# Substitutions in a minibinder against a Mesorhizobium barstar-domain protein

The target was a barstar (barnase inhibitor) domain-containing protein from Mesorhizobium.

Target sequence: MQHRLVRVDCSQINDTADLHDRFAQTFGFPAFYGRNWDAWIDCMSHLDEPGAGLSAIHVEEGGIVVIHLSEAEALKRRRPDLLAALCESAAFVNWRRIEAGAAAILSLSFAA

Starting minibinder: DDDEEYFFIFEKRDGKWVLVSALDENGEPIPPDEIPLIVERFLVDLPKALNEPLLAVVYGVVTIHFRR

All structures and outcomes here were predicted by computation and judged at the interface, not measured.

## The binder's loops and first strand

Round 1 tried L54Q+V58M in a binder loop. L54 had rested against target K76, while V58 had packed on target A90, A91 and L108 and made a backbone hydrogen bond to N94. The predicted effect on binding was neutral, so the starting design remained the incumbent. Q54 found no stable partner. M58 kept target L108 and N94 but traded A90 and A91 for C87. Binder A56 lost its packing, while I9 and V61 gained some, so gains and losses may have cancelled.

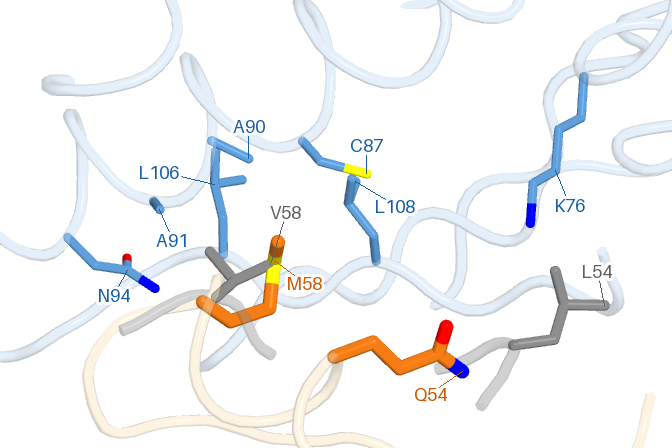
V58M and L54Q near target K76, C87, A90, A91, N94 and L108, with old side chains gray, new ones orange and target residues blue. Dashes in these pictures mark polar contacts in a single prediction; the discussion ignores those that don't recur across predictions.

Round 2 tried E5S in the binder's first strand, where E5 had formed a salt bridge with target R7. Computationally, this binder bound less well than the incumbent. S5 made no lasting contact, presumably because serine has neither the charge nor the reach to pair with the arginine.

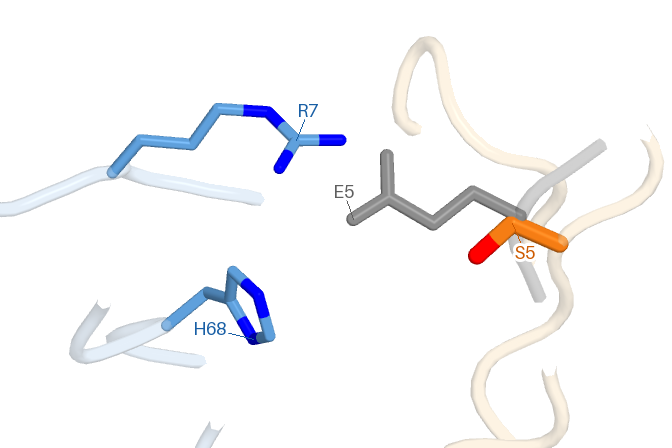
E5S beside target R7 and H68.

Round 3 tried P29Q at a binder loop position that had no regular contact with the target. Were the binder to take on P29Q, the predicted result would be improved binding, and this design became the incumbent. Q29 hydrogen-bonded to the backbone of target M1 and lay against H3. A flexible side chain ending in an amide probably suited the exposed backbone at the target's N-terminus, which proline had not engaged.

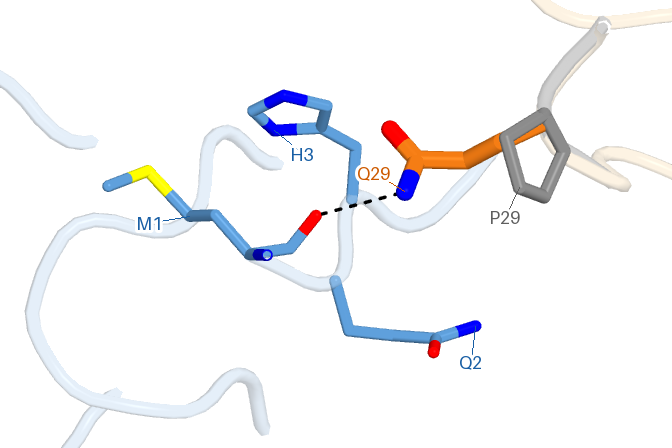
P29Q beside target M1, Q2 and H3.

Round 4 tried F7Q in the first strand, where F7 had packed on target L5 and H68. For the binder carrying F7Q, predicted association was disfavored relative to the incumbent. Q7 kept L5 and added a hydrogen bond to target S109, but lost H68. The new bond apparently did not make up for a broad ring lying against both leucine and histidine.

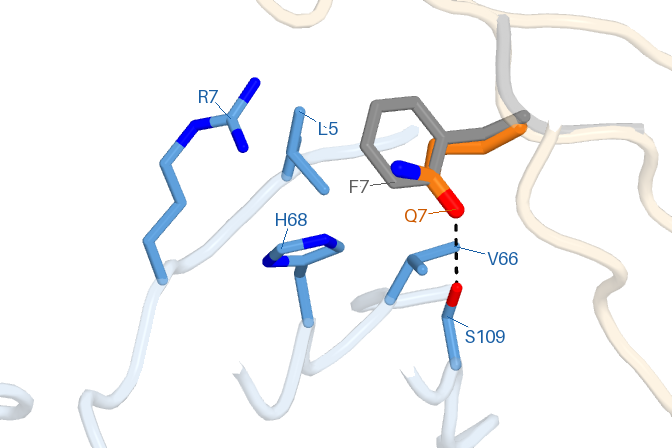
F7Q among target L5, R7, V66, H68 and S109.

## The target's helical face and first strand

Round 5 tried L23F+Y59N. L23, in the binder's second strand, had touched target H3, and loop residue Y59 had lain across the target's helical residues A91, N94, W95 and I98. The predicted effect was strongly unfavorable for binding. F23 extended its packing to target L5 and V66, but N59 only grazed the helix. Binder E25 also lost its bond to target R7, and A56 lost L108. Removing the tyrosine ring was a likely cost, though this pair could not separate the two substitutions.

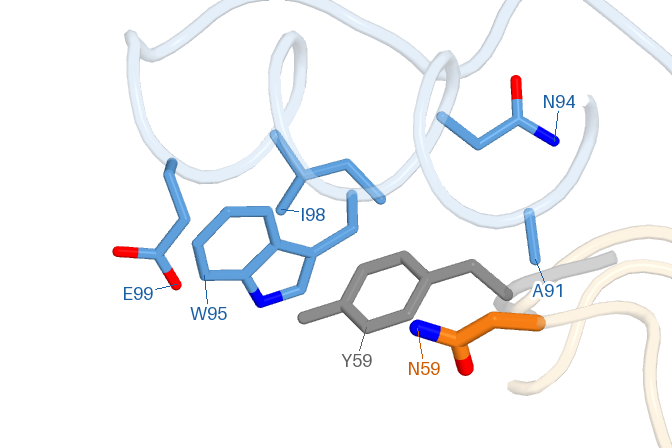
Y59N against target A91, N94, W95, I98 and E99.

Round 6 tried A56V at a binder loop position where alanine had packed on target L108 and F110. In the model, this binder bound unfavorably compared with the incumbent. V56 kept F110 but touched C87 in place of L108. The branched side chain may have fitted poorly where the alanine methyl had sat.

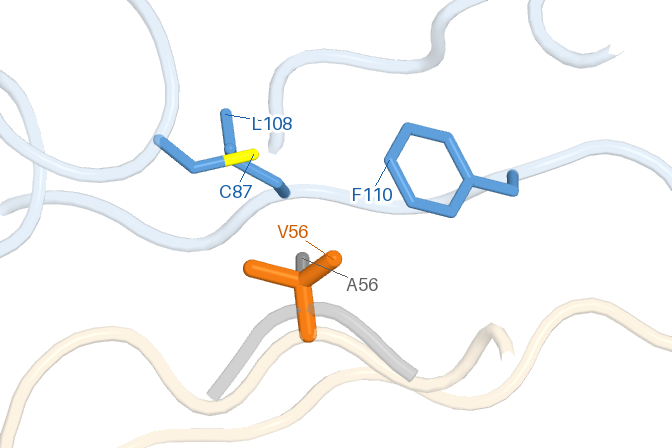
A56V near target C87, L108 and F110.

Round 7 tried Y59F+V62I. Y59 had covered target A91, N94, W95 and I98, and V62, in the binder's third strand, had only brushed target S107. With both substitutions, the expected result was a loss of binding. Each new residue kept its predecessor's contacts, although binder A56 slipped off target L108. The contacts explained little, and neither the missing hydroxyl nor the larger isoleucine could be singled out.

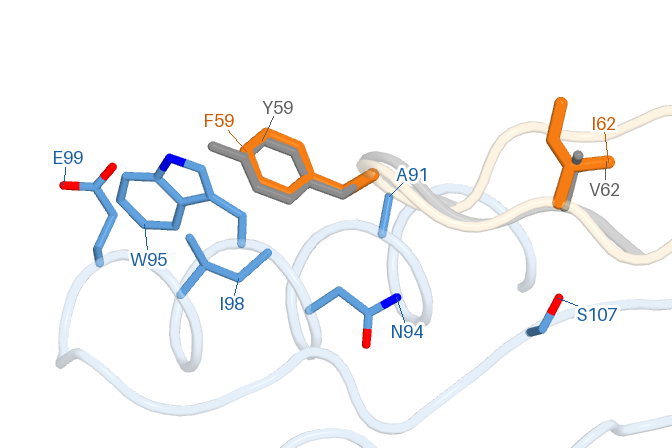
Y59F and V62I with target A91, N94, W95, I98 and S107.

Round 8 tried E5N, replacing the binder glutamate that paired with target R7. Predicted association was heavily disfavored relative to the incumbent. Like serine, asparagine held no stable contact, suggesting that a short, neutral polar group could not stand in for the carboxylate. The contacts did not show why this loss was the larger one.

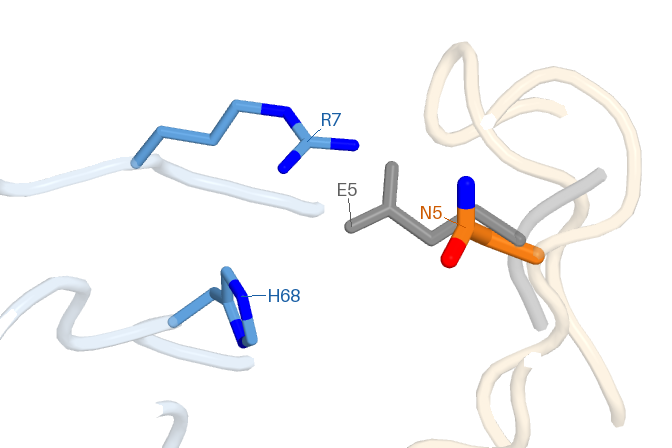
E5N beside target R7 and H68.

Round 9 tried F7L+E25I. Binder F7 had rested on target L5 and H68, and loop residue E25 had made a backbone hydrogen bond to target R7. The computed effect on binding was very unfavorable. I25 preserved that bond, but L7 reached only L5. The salt bridge from binder E5 disappeared too, as did A56's contact with target L108. Losing both H68 and the charge pair could account for the drop, though neither substitution was tested alone.

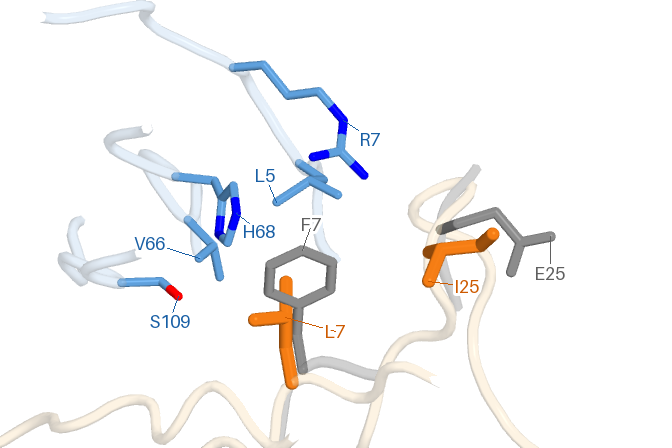
F7L and E25I near target L5, R7, V66, H68 and S109.

## Target H3 and the neighboring strands

Round 10 tried L23W+T63N. Binder L23 had packed on target H3. T63, in the third strand, had packed on target V66 and S109 and hydrogen-bonded to S107 through both backbone and side chain. Computationally, this binder bound far less well than the incumbent. Its position on the target was too uncertain to assign contacts. Crowding by tryptophan and loss of the threonine's fit were both plausible causes.

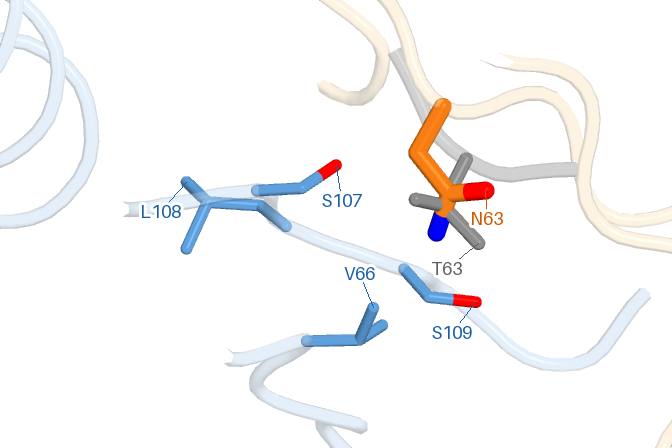
T63N with target V66, S107, L108 and S109.

Round 11 tried F7L+L23M, replacing the binder ring on target L5 and H68 and the leucine on target H3. Were the binder to take on both, the predicted result would be a large loss of binding. Again no reliable arrangement emerged, so contacts offered no explanation. Every design lacking F7 had fared worse, which pointed toward the ring without clearing the methionine.

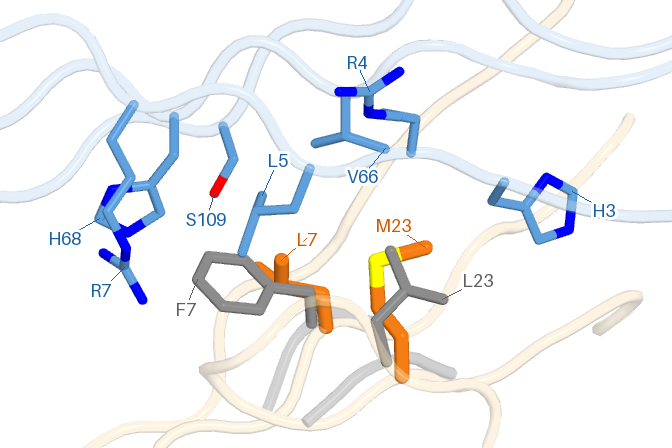
L23M and F7L with target H3, L5, R7, V66 and H68.

Round 12 tried A56E at the binder alanine that sat on target L108 and F110. For this binder, modelled association was less favorable than for the incumbent. Like valine, E56 touched C87 and F110 and gave up L108. Binder Y59 gained a backbone hydrogen bond to target N94, and V61 reached target I64, but these did not compensate. Poor fit was again a likely cause, perhaps compounded by placing a charge on a nonpolar patch.

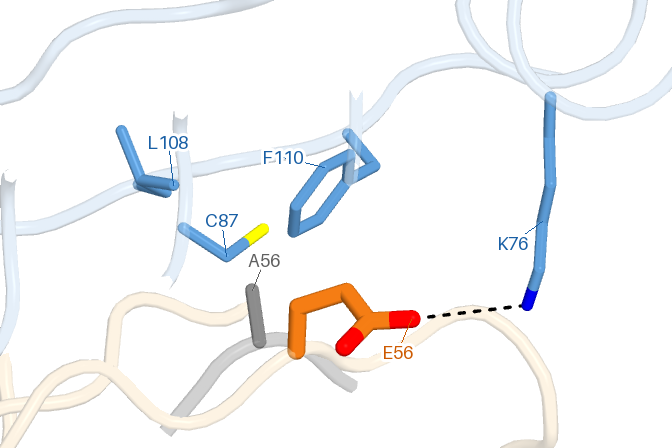
A56E near target K76, C87, L108 and F110.

Round 13 tried S21N in the binder's second strand, where serine had scarcely reached target H3. The predicted effect was unfavorable for binding. N21 both packed against H3 and hydrogen-bonded to it, so the added contacts left the loss unexplained.

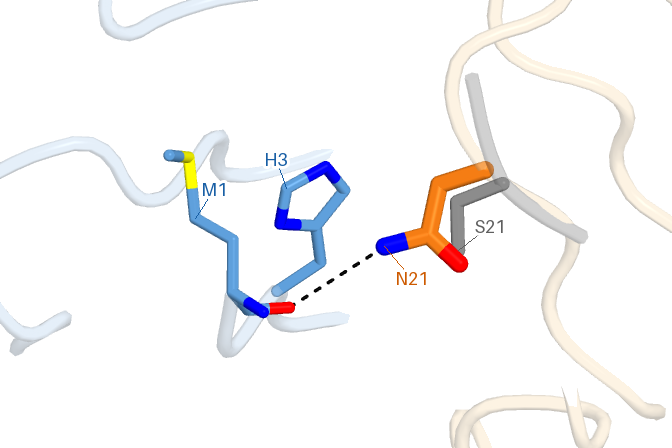
S21N beside target M1 and H3.

## The binder loop from 54 to 59

Round 14 tried A56P, again replacing the alanine on target L108 and F110. Computationally, this binder bound more favorably than the incumbent and replaced it, carrying P29Q forward. Unlike valine and glutamate, P56 kept both partners. Binder V58 also reached target C87, and T63 gained a backbone-to-backbone hydrogen bond with target L108. The compact ring may have fitted the patch while holding the loop in a shape that helped the nearby strand pair with the target.

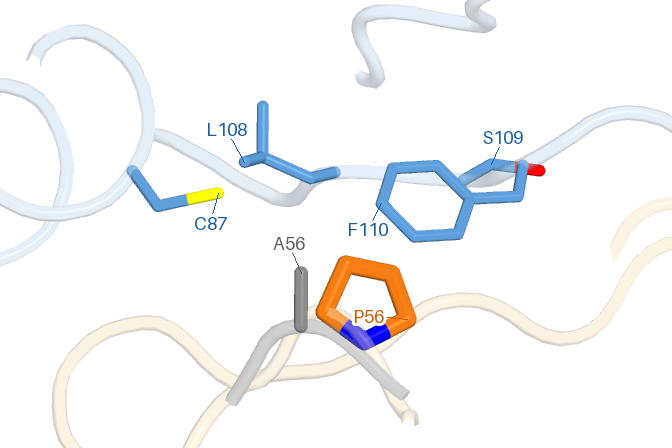
A56P against target C87, L108, S109 and F110.

Round 15 tried L54K. In the new incumbent, binder L54 made only glancing contact with target K76 and F110. Were the binder to take on L54K, no real change in binding would be expected, and the incumbent stayed. K54 sat near the like charge of K76 without evident cost, perhaps because two flexible lysines at the rim could remain solvated.

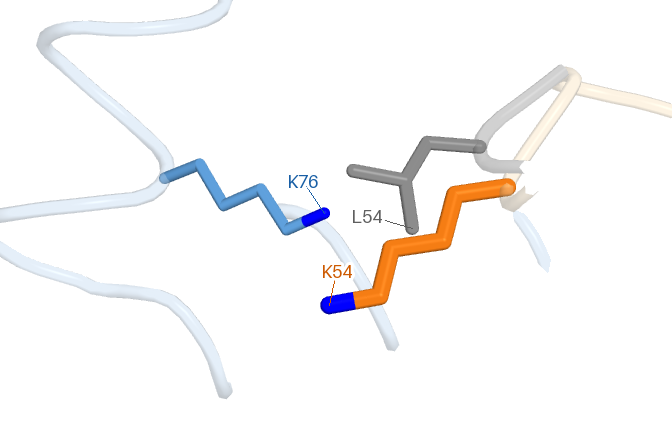
L54K beside target K76.

Round 16 tried S21T+P56S. Binder S21 had lightly touched target H3, and P56 had packed on target L108 and F110. Predicted association was strongly disfavored relative to the incumbent. T21 packed on H3 and binder F7 reached target S109, but S56 held no stable contact. The V58 and T63 contacts that had arrived with proline vanished. This suggested that serine left the loop poorly anchored, although T21 may have contributed.

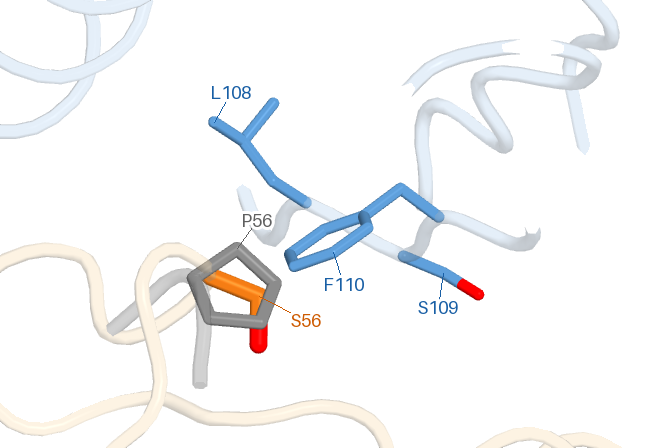
P56S near target L108, S109 and F110.

Round 17 tried V58S+Y59T. Binder V58 had packed on target C87, A90, A91 and L108, with a backbone hydrogen bond to N94, and Y59 had covered A91, N94, W95 and I98. The modelled effect was highly unfavorable for binding. S58 disengaged, and T59 kept A91 and N94, making a backbone bond to the latter, but missed W95 and I98. Binder T63 lost its backbone pairing with target L108. New packing by binder F7, I9 and V61 evidently could not replace the loop's hydrophobic cover.

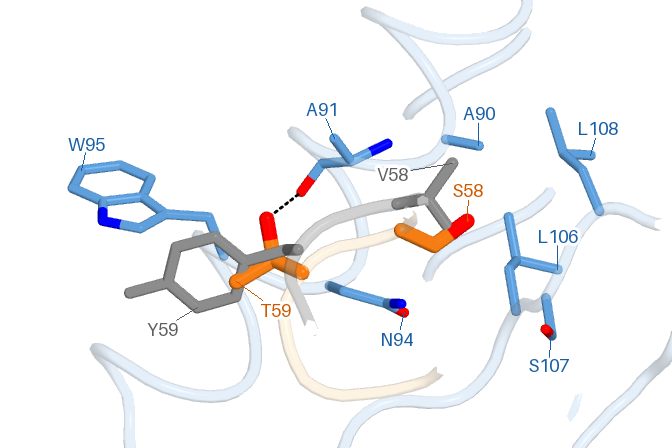
Y59T and V58S with target A90, A91, N94, W95 and L108.

Round 18 tried Y59N alone, at the binder tyrosine spanning target A91, N94, W95 and I98. In the prediction, this binder bound less well than the incumbent. N59 kept N94 and W95 but lost A91 and I98, and binder V58 let go of target C87. With the substitution isolated, the likely cause was that a small amide could not cover the helix as the ring had.

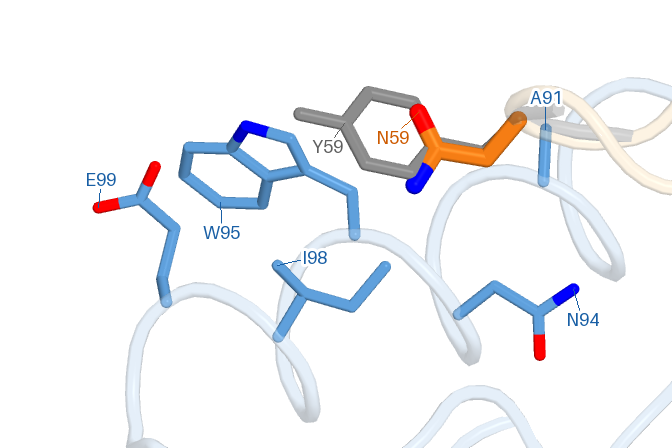
Y59N against target A91, N94, W95, I98 and E99.

## The binder's first and second strands

Round 19 tried R13Q+V20L, in the binder's first and second strands respectively. Neither old residue had made consistent contact with the target. With both substitutions, the predicted result was an improvement in binding, and this design became the incumbent. Q13 still had no stable partner, L20 just reached target I64, and binder I9 now packed on I64 as well. Better nonpolar cover there may have helped, but the credit could not be divided between the substitutions.

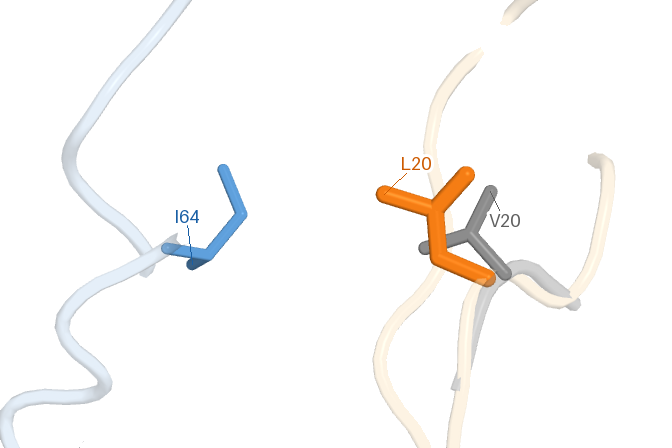
V20L beside target I64.

## The resulting interface

The best design carried R13Q+V20L+P29Q+A56P. It was predicted to bind far better than the start, and its interface was modelled with confidence.

Final minibinder: DDDEEYFFIFEKQDGKWVLLSALDENGEQIPPDEIPLIVERFLVDLPKALNEPLLPVVYGVVTIHFRR

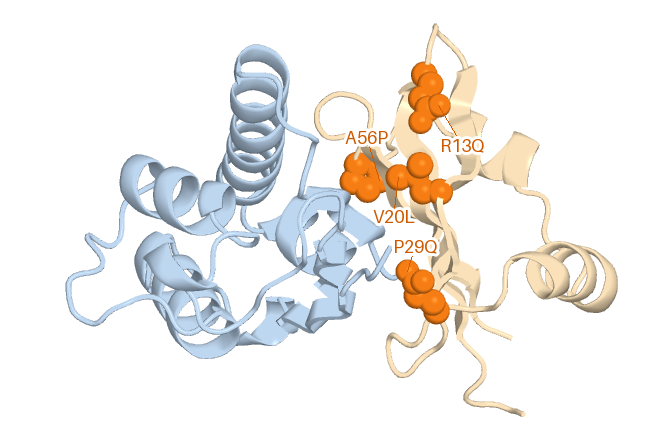
The whole final complex, with the target pale blue, the binder pale orange and side chains that differ from the start as orange spheres.

Along the target's strands, the predictions favored an acidic residue at binder position 5 to pair with target R7, and an aromatic ring at 7 across target L5 and H68. Binder I9 and L23 supplied nonpolar packing around target H3, L5, I64 and V66, while glutamine at 29 engaged the N-terminal backbone. Binder T63 hydrogen-bonded to target S107 and L108, though it was never varied alone.

In the binder loop, they favored proline at 56 on target L108 and F110, a hydrophobic residue at 58 beside target A90, A91 and L108, and tyrosine at 59 across the helix from A91 to I98. Position 54 appeared tolerant, and Q13 and L20 were supported only as a pair.

The predictions argued against short neutral residues at binder position 5, valine or glutamate at 56, and small polar replacements for the rings at 7 and 59. A new hydrogen bond was not enough in itself, as F7Q and S21N showed. The favored designs added contacts while keeping the salt bridge and hydrophobic core of the interface intact.